# Fitting an antibody Fv to ribosomal protein bL17

The most distinctive residue of this site was a helical lysine, ringed by three acidic side chains of the starting antibody. It belonged to the target, large ribosomal subunit protein bL17 from a Clostridiales bacterium. All structures and binding outcomes here were computational estimates, and none was measured.

Target: MFGKRKLGKTSAQRKAMLRQQVTDFLRDGKLETTYTRAKEVQPIAEKMIGLAKKGGLANYRNALSFITDEDVAKMLFDETSKKYAERNGGYTRVTRIGVRRGDAAEMAVIELV

Starting Fv: VH: QVQLVQSGAEVKKPGSSVKVSCKASGGLISINGVSWVRQAPGQGLEWMGWIEPMLRDINYAQKFQGRVIITADESSNTAYMELNSLKSEDTAVYYCAKQSGNINTGSIPSDRQILDIWGQGTMVTVSS VL: DIVLTQTPLSLPVSLGDQASISCRSSQSLLSSDGNTYLHWYLQKPGQSPKLLIYKVSNRFSGVPDRFSGSGSGTDFTLKISRVEAEDLGVYFCSQTDEDDIITFGAGTKLELK

A model of the two together, with the target as the first chain:
């Protein structure tokens, strides 16, 4: 028990949640979550888009090592990457949308630009 | 496929430090975690710790906590393991290893490390 | 940390023999996600370890079907139906916990009589 997160998620649970949120974001183009989580998703999503712009089997395999849904990875490489062919970085935007009732968590929307 | 190439053998004196490098090619060091595993001569495998650079996660085996520093440099696609306050008992081959996440293995992305790619190993000898 | 106990530590065989190696864990390896993260590696003389079996029973790419893994909970077995010369070396079981802490068994040396 010592050295484990006593009231939070295990490392595996936190990573699973982030992988799923990044996958959901790349699928939908938009994700509403806490500001802290949006700032964790953002750099990962941008790296995934960067891999897709480079293309090729090796980059596709790297993306699949993180993205939990193969259909999303395929869409990212076949469709989403073309939207950003002429852009270098800045593929996403995080917008604060106020606090959540109950725990007062600061909420945000991350979206593809 | 991803390949891991480690720095060369080192001879160190007790009390000094060693820093072993592990350069990835054919894949990104940052996407999945990199573990460090050592093997003393004629002995078994000891996991030392890992880093997952993109998620900024680091974990060390309890035995090495406070003596080991694992880092990664995304620009050079290289991971590092530094072991401080060396003793003769630290004489071992040090391996880096990672999960490829290769769809050809039939694996889906995993939240836990499954070490399917290993570096060639780096012999570190600690002697007076 | 989860302790893995392998038996036997040395297994002398003749070529063509069936071989069986046991790995017992200090606690159940059944994860909350329903998977069991117990793996088998082979280290041939002078080489790095190589993955043979992951998550109890899944053969890694290129591993011959004479290798099979089984077990659940705390008791796991690697079987080789007909030992070949290329199978000689040291076999390690390994586990990955929910915080990606990895432990190894002490190893089983498969060697000629």
């Amino acid at each position: 028990m010592f050295g484990k997160r006593k009231l939070g998620k295990t490392s595996a649970q936190r990573k699973a949640m982030l992988r799923q949120q990044v996958t959901d974001f790349l699928r939908d183009g938009k994700l509403e979550t806490t500001y802290t989580r949006a700032k964790e998703v953002q750099p990962i999503a941008e790296k995934m888009i960067g891999l897709a712009k480079k293309g090729g089997l090796a980059n596709y395999r790297n993306a699949l090592s993180f993205i939990t849904d193969e259909d999303v990875a395929k869409m990212l490489f076949d469709e989403t990457s073309k939207k950003y062919a002429e852009r270098n970085g800045g593929y996403t935007r995080v917008t604060r949308i106020g606090v959540r009732r109950g725990d007062a968590a600061e909420m945000a929307v991350i979206e593809l630009v | 496929q991803v390949q891991l190439v480690q720095s060369g053998a080192e001879v160190k004196k007790p009390g000094s430090s060693v820093k072993v490098s592990c350069k990835a090619s054919g894949g990104l060091i940052s996407i999945n975690g990199v573990s460090w595993v050592r093997q003393a001569p004629g002995q078994g495998l000891e996991w030392m710790g890992w880093i997952e650079p993109m998620l900024r996660d680091i974990n060390y085996a309890q035995k090495f906590q406070g003596r080991v520093i694992i880092t990664a440099d995304e620009s050079s696609n290289t991971a590092y393991m530094e072991l401080n306050s060396l003793k003769s008992e630290d004489t071992a081959v040090y391996y880096c290893a990672k999960q490829s996440g290769n769809i050809n293995t039939g694996s889906i992305p995993s939240d836990r490390q499954i070490l399917d790619i290993w570096g060639q190993g780096t012999m570190v000898t600690v002697s007076s | 940390d989860i302790v893995l106990t392998q038996t036997p530590l040395s297994l002398p065989v003749s070529l063509g023999d069936q071989a069986s190696i046991s790995c017992r864990s200090s606690q159940s390896l059944l994860s909350s996600d329903g998977n069991t993260y117990l793996h088998w590696y082979l280290q041939k003389p002078g080489q790095s370890p190589k993955l043979l079996i992951y998550k109890v029973s899944n053969r890694f790419s290129g591993v011959p079907d004479r290798f099979s893994g089984s077990g659940s909970g705390t008791d796991f077995t690697l079987k080789i139906s007909r030992v070949e010369a290329e199978d000689l070396g040291v076999y390690f079981c390994s586990q990955t916990d929910e915080d990606d802490i990895i432990t190894f068994g002490a190893g089983t040396k498969l060697e000629l009589k």

Numbering runs sequentially along each chain, not by an antibody scheme. Binder residues are marked VH or VL, and unmarked residues are the target's. That lysine was Lys15, held by VH Glu52, VH Asp57 and VL Asp100. Nearby, VH Met54 lay against Ile44, Lys47, Met48 and Phe66. The starting Fv served as the initial running best.

## The rim, Lys47 and Arg19

Trial 1 changed VH glycine 26 to valine, VH tryptophan 50 to threonine and VH asparagine 104 to aspartate. Only the tryptophan had reached the target, grazing Ser11. The set was predicted to be tolerated, without gain, and was not kept. None of the new side chains made steady contact, suggesting that these positions contributed little.

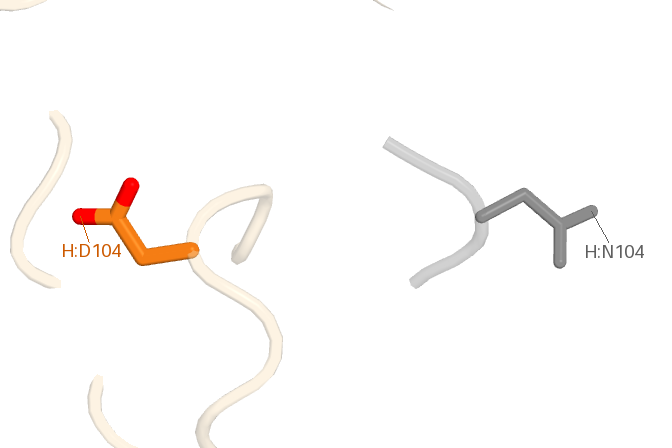
VH asparagine 104 to aspartate, with old side chains gray, new ones orange and target residues blue in the close-ups, though none of the target is near enough to appear here. These views use one predicted model apiece and draw its polar contacts as dashes; the text counts only contacts that most of the models share.

Trial 2 changed VH leucine 28 to aspartate and VH glycine 101 to threonine. The leucine had rested on Leu51, while the glycine skimmed Ser65. Predicted affinity rose, and this became the running best. VH Asp28 formed a salt bridge with Lys47, and VH Thr101 packed against Arg61 and Asn62. Either the charge pairing or the added packing could have helped.

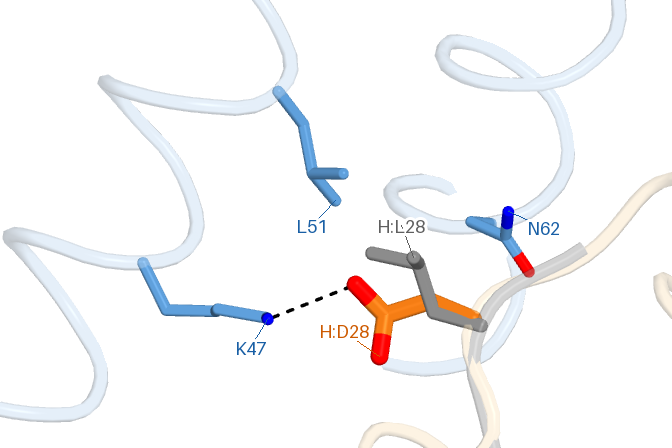
VH leucine 28 to aspartate, with Lys47, Leu51 and Asn62.

Trial 3 combined VH asparagine 104 to tyrosine, VH aspartate 111 to tryptophan and VL aspartate 99 to glutamine. VH Asn104 had brushed Arg61, VH Asp111 had touched Ala12 and Ala16 and paired with Arg19, and VL Asp99 had contacted Thr10 and the Ser11 backbone. Predicted affinity was lower. The glutamine preserved its predecessor's contacts and the tyrosine found none. The tryptophan lay on Ala16, Arg19 and Thr68 in a shifted pose, so added bulk and the lost salt bridge were both suspects.

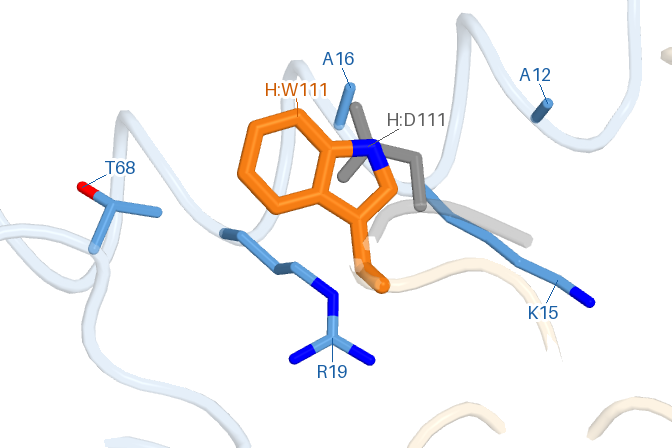
VH aspartate 111 to tryptophan, with Ala12, Lys15, Ala16, Arg19 and Thr68.

Trial 4 took VH isoleucine 31 to asparagine, VH threonine 101 to glutamine and VH proline 109 to phenylalanine. These had packed, respectively, on Lys47 and Asn62, on Arg61 and Asn62, and on Arg19 and Ser65. Predicted affinity fell sharply. VH Asn31 lost contact, VH Gln101 hydrogen-bonded to Asn62, and VH Phe109 reached Met48 and Phe66. The Fv shifted and broke the VH Asp28 salt bridge, perhaps because the ring needed too much room.

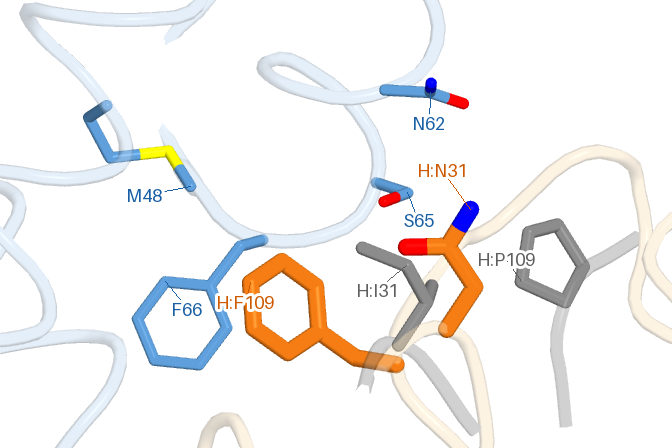
VH proline 109 to phenylalanine and VH isoleucine 31 to asparagine, with Met48, Asn62, Ser65 and Phe66.

## Lys15 and the neighbouring loops

Trial 5 changed VH glutamate 52 to glutamine, VH asparagine 102 to arginine and VL aspartate 100 to glutamate. Both acids had formed salt bridges with Lys15, whereas the asparagine had no steady partner. The combination was predicted to be advantageous and became the running best. VH Gln52 hydrogen-bonded to Lys15, and VH Arg102 made no stable contact. VL Glu100 kept the salt bridge, hydrogen-bonded to Ser11 and packed on both residues. Its extra reach may have helped, as may reduced crowding of negative charge.

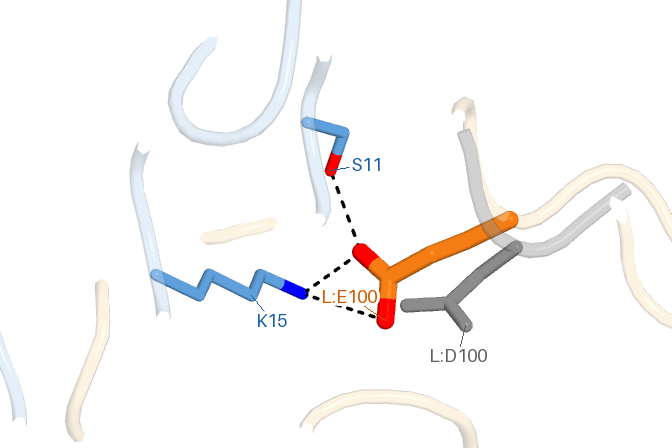
VL aspartate 100 to glutamate, with Ser11 and Lys15.

Trial 6 paired VH leucine 55 to phenylalanine with VL glutamate 100 to aspartate. The leucine had sat against Lys15, Ile44 and Phe66, and the glutamate against Ser11 and Lys15. Predicted affinity dropped. The ring added contact with Leu18, while the aspartate retained the polar bonds but lost the packing. That loss may have mattered, although a poorly fitting ring could not be excluded.

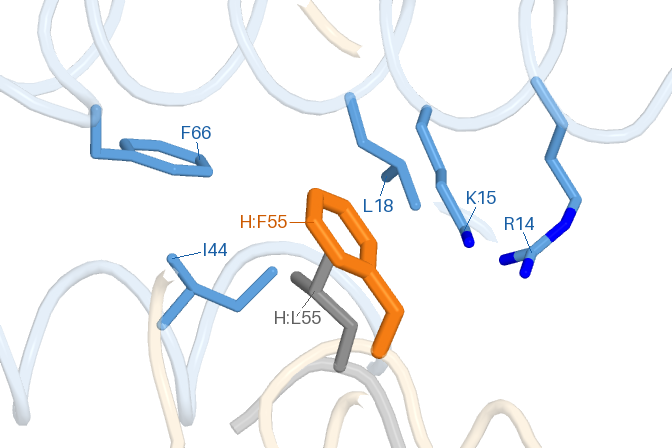
VH leucine 55 to phenylalanine, with Arg14, Lys15, Leu18, Ile44 and Phe66.

Trial 7 changed VH isoleucine 31 to leucine and VH proline 109 to alanine. The isoleucine had touched Lys47, Met48, Leu51 and Asn62, and the proline Arg19, Ser65, Ile67 and Thr68. The pair was predicted to be damaging. Leucine let go of Met48, and alanine, probably too small to span the gap, made no steady contact.

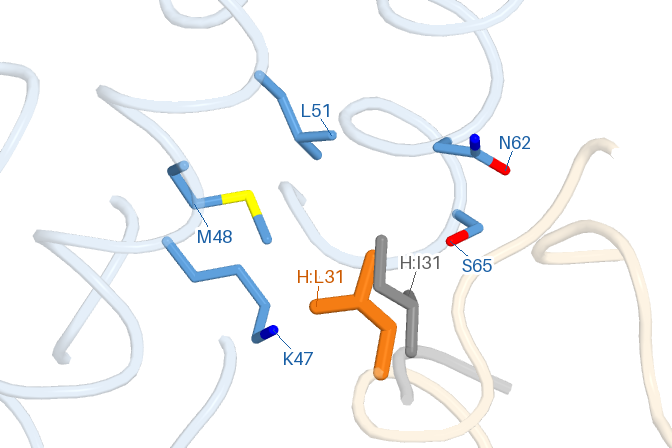
VH isoleucine 31 to leucine, with Lys47, Met48, Leu51, Asn62 and Ser65.

Trial 8 combined VH asparagine 32 to leucine, VH glutamine 99 to glycine and VL glutamate 100 to aspartate. The asparagine had grazed Ser65, the glutamine had no steady partner, and the glutamate had gripped Ser11 and Lys15. Predicted affinity was lower. Neither new VH residue engaged the target, and VL Asp100 kept only its salt bridge, again suggesting that length mattered alongside charge.

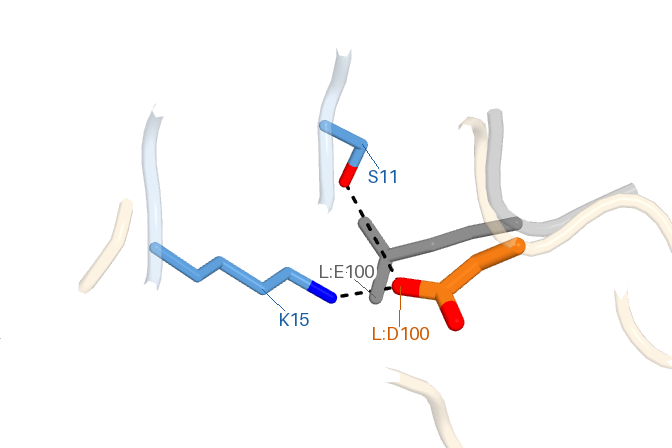
VL glutamate 100 to aspartate, with Ser11 and Lys15.

Trial 9 took VH arginine 56 to phenylalanine, VH aspartate 57 to glutamine and VH aspartate 111 to glutamine. The arginine had skimmed Lys39, VH Asp57 had paired with Lys15, and VH Asp111 had paired with Arg19 beside Ala16. Predicted affinity fell. The phenylalanine found no partner, VH Gln57 only brushed Lys15, and VH Gln111 retained just Ala16. Losing the salt bridges to this basic helix was the likely cost.

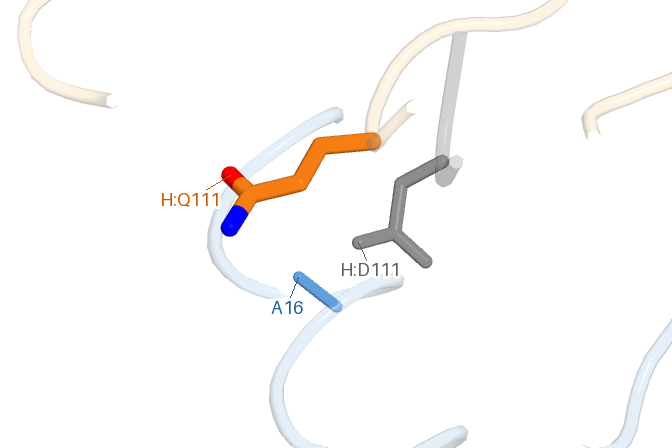
VH aspartate 111 to glutamine, with Ala16.

## The Met48 and Phe66 patch and its flanks

Trial 10 changed VH isoleucine 31 to valine and VL serine 32 to tyrosine. The isoleucine had contacted Lys47, Met48, Leu51 and Asn62, while the serine just reached Gln13. Predicted affinity was higher, giving a new running best. Valine kept Met48 and Asn62, and tyrosine covered Ala12 and Gln13. The VH Asp28 backbone also bonded to Asn62, and VH Arg102 settled on Ser65, hinting at closer seating of the loops.

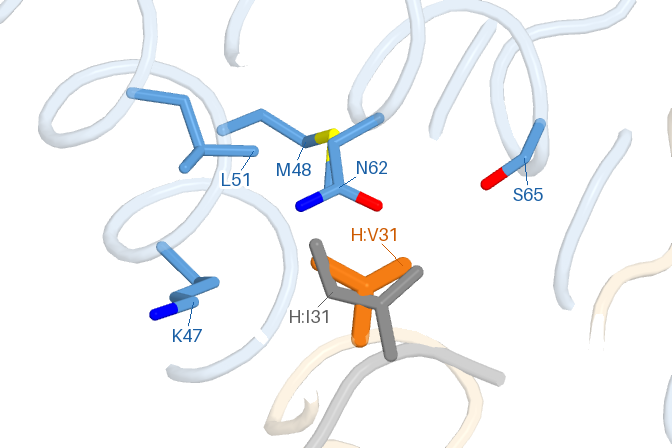
VH isoleucine 31 to valine, with Lys47, Met48, Leu51, Asn62 and Ser65.

Trial 11 paired VH methionine 54 to isoleucine with VH asparagine 104 to phenylalanine. The methionine had spanned Ile44, Lys47, Met48 and Phe66, and the asparagine had no steady contact. Predicted affinity declined. The phenylalanine only grazed Arg61, while isoleucine lost Met48 and Phe66. A shorter, branched side chain apparently could not reach across the patch.

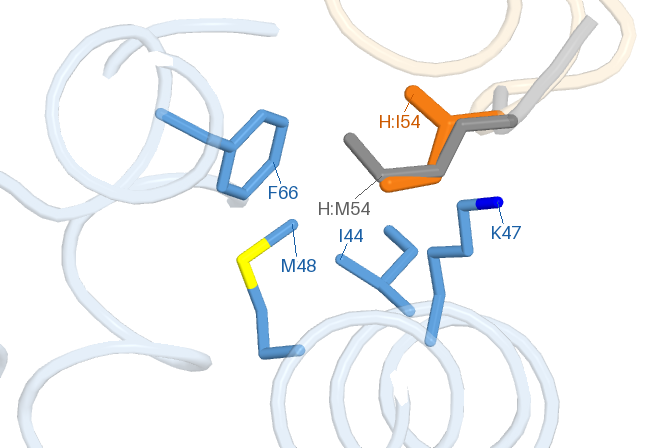
VH methionine 54 to isoleucine, with Ile44, Lys47, Met48 and Phe66.

Trial 12 changed VH valine 31 to isoleucine and VH proline 109 to leucine. The valine had rested on Met48 and Asn62, and the proline on Arg19, Ser65 and Thr68. Predicted affinity barely moved, so the running best stood. Isoleucine regained Lys47 and Leu51, and leucine held Ser65 and Thr68. Either beta-branched residue seemed acceptable at VH 31.

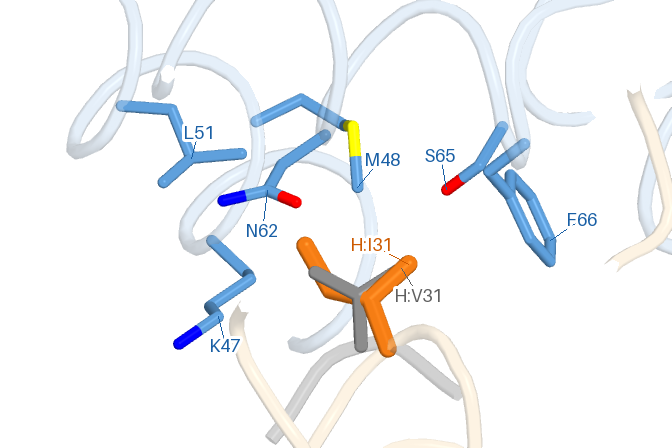
VH valine 31 to isoleucine, with Lys47, Met48, Leu51, Asn62, Ser65 and Phe66.

Trial 13 combined VH methionine 54 to isoleucine, at the Met48 and Phe66 patch, with VH proline 109 to leucine, where proline had touched Arg19, Ser65 and Thr68. This was predicted to be damaging. Isoleucine again missed Met48 and Phe66, and leucine now lost steady contact. Since leucine had been tolerated in trial 12, the methionine mutation was the likelier cause.

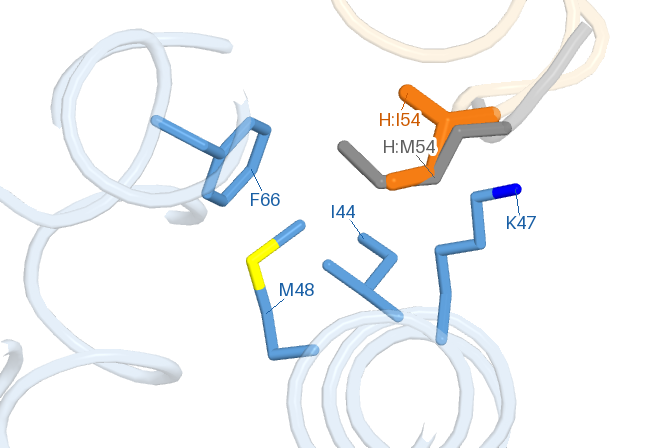
VH methionine 54 to isoleucine, with Ile44, Lys47, Met48 and Phe66.

Trial 14 took VH methionine 54 to isoleucine, VH asparagine 104 to phenylalanine and VL glutamate 98 to aspartate. The methionine had covered its patch, the asparagine was unengaged, and the glutamate had packed on Thr10 with backbone bonds to Ser11 and Ala12. Predicted affinity fell. The aspartate traded the Ser11 bond for one to Thr10, and the phenylalanine packed on Arg61. Isoleucine still missed Met48 and Phe66, a recurring loss that implicated it, though it was never tested alone.

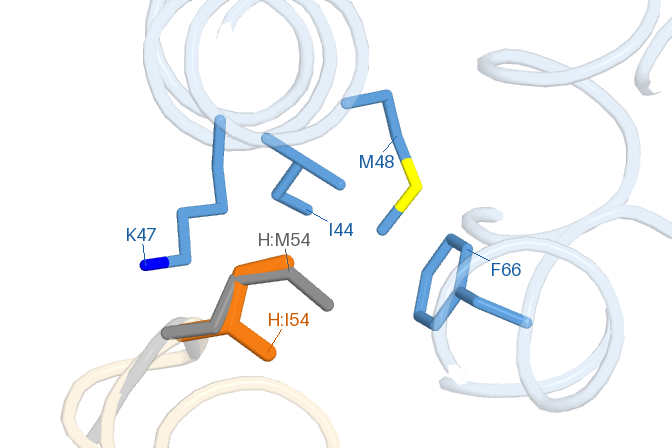
VH methionine 54 to isoleucine, with Ile44, Lys47, Met48 and Phe66.

## Thr68 and the Ser11 end of the site

Trial 15 changed VH proline 109 to leucine and VL tyrosine 32 to serine. The proline had lain on Arg19, Ser65 and Thr68, and the tyrosine on Ala12 and Gln13. The pair was predicted to be tolerated but brought no gain and was not kept. Leucine reproduced the proline's contacts, and serine hydrogen-bonded to Gln13. Taken with trial 12, this suggested that neither mutation from trial 10 was indispensable.

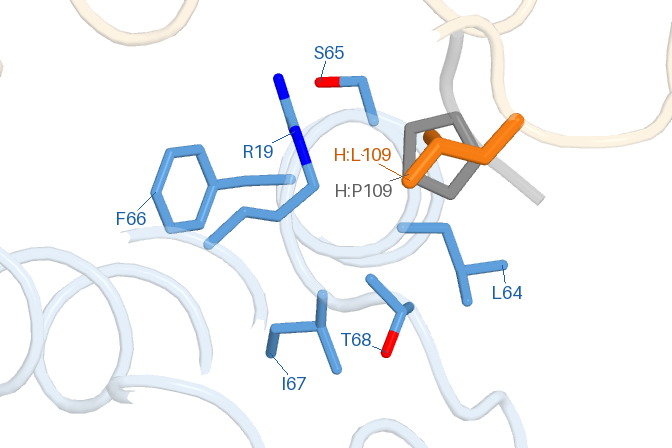
VH proline 109 to leucine, with Arg19, Leu64, Ser65, Phe66, Ile67 and Thr68.

Trial 16 combined VH asparagine 32 to tyrosine, VH aspartate 111 to serine and VL glutamate 100 to serine. The asparagine had hydrogen-bonded to Ser65, the aspartate by now only skimmed Ala12 and Ala16, and the glutamate had held Ser11 and Lys15. Predicted affinity was far lower. VH Ser111 packed on both alanines, but the tyrosine merely brushed Asn62 and VL Ser100 scarcely reached Lys15. The lost salt bridge and hydrogen bonds probably outweighed the new packing.

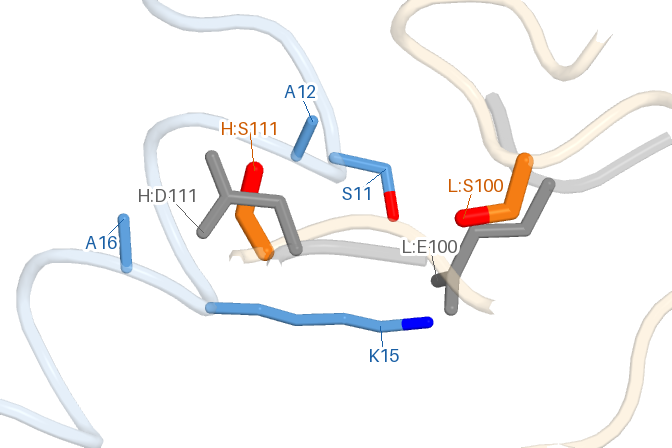
VL glutamate 100 to serine and VH aspartate 111 to serine, with Ser11, Ala12, Lys15 and Ala16.

## The whole interface

The overall best came from trial 10 and carried the mutations of trials 2, 5 and 10. Its interface was confidently modelled, and its predicted affinity was far higher than at the start.

Final Fv: VH: QVQLVQSGAEVKKPGSSVKVSCKASGGDISVNGVSWVRQAPGQGLEWMGWIQPMLRDINYAQKFQGRVIITADESSNTAYMELNSLKSEDTAVYYCAKQSTRINTGSIPSDRQILDIWGQGTMVTVSS VL: DIVLTQTPLSLPVSLGDQASISCRSSQSLLSYDGNTYLHWYLQKPGQSPKLLIYKVSNRFSGVPDRFSGSGSGTDFTLKISRVEAEDLGVYFCSQTDEDEIITFGAGTKLELK

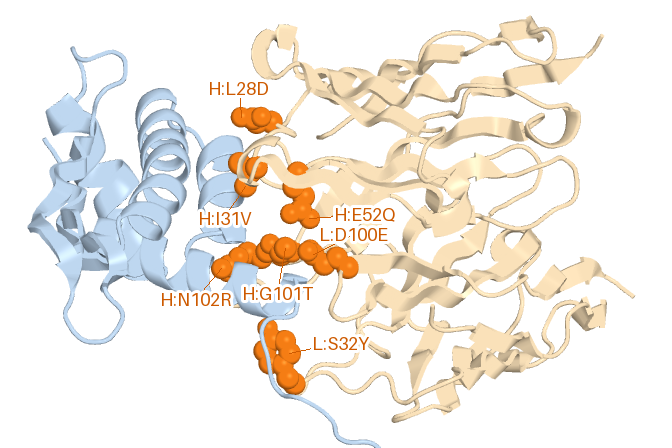
The final complex, with the target pale blue, the binder pale orange and side chains that differ from the start as orange spheres.

For this target, the predictions favored acids facing the lysines: VH Asp28 at Lys47, and VH Asp57 and VL Glu100 at Lys15, with neutral VH Gln52 alongside. They favored long, flexible VH Met54 across Ile44, Met48 and Phe66, supported by VH Leu55 and by valine or isoleucine at VH 31. Around Ser65, they favored hydrogen bonds from VH Asn32, VH Thr101 and VH Arg102, with proline or leucine at VH 109. VL Glu98 and VL Asp99 anchored the backbone around Ser11.

Changes to avoid, on these predictions, were shortening VL Glu100, putting isoleucine at VH 54, neutralizing VH Asp57 or VH Asp111, replacing VH Asn32 with a bulky residue, and placing alanine or phenylalanine at VH 109. Because the mutations came in groups, each preference remains an inference.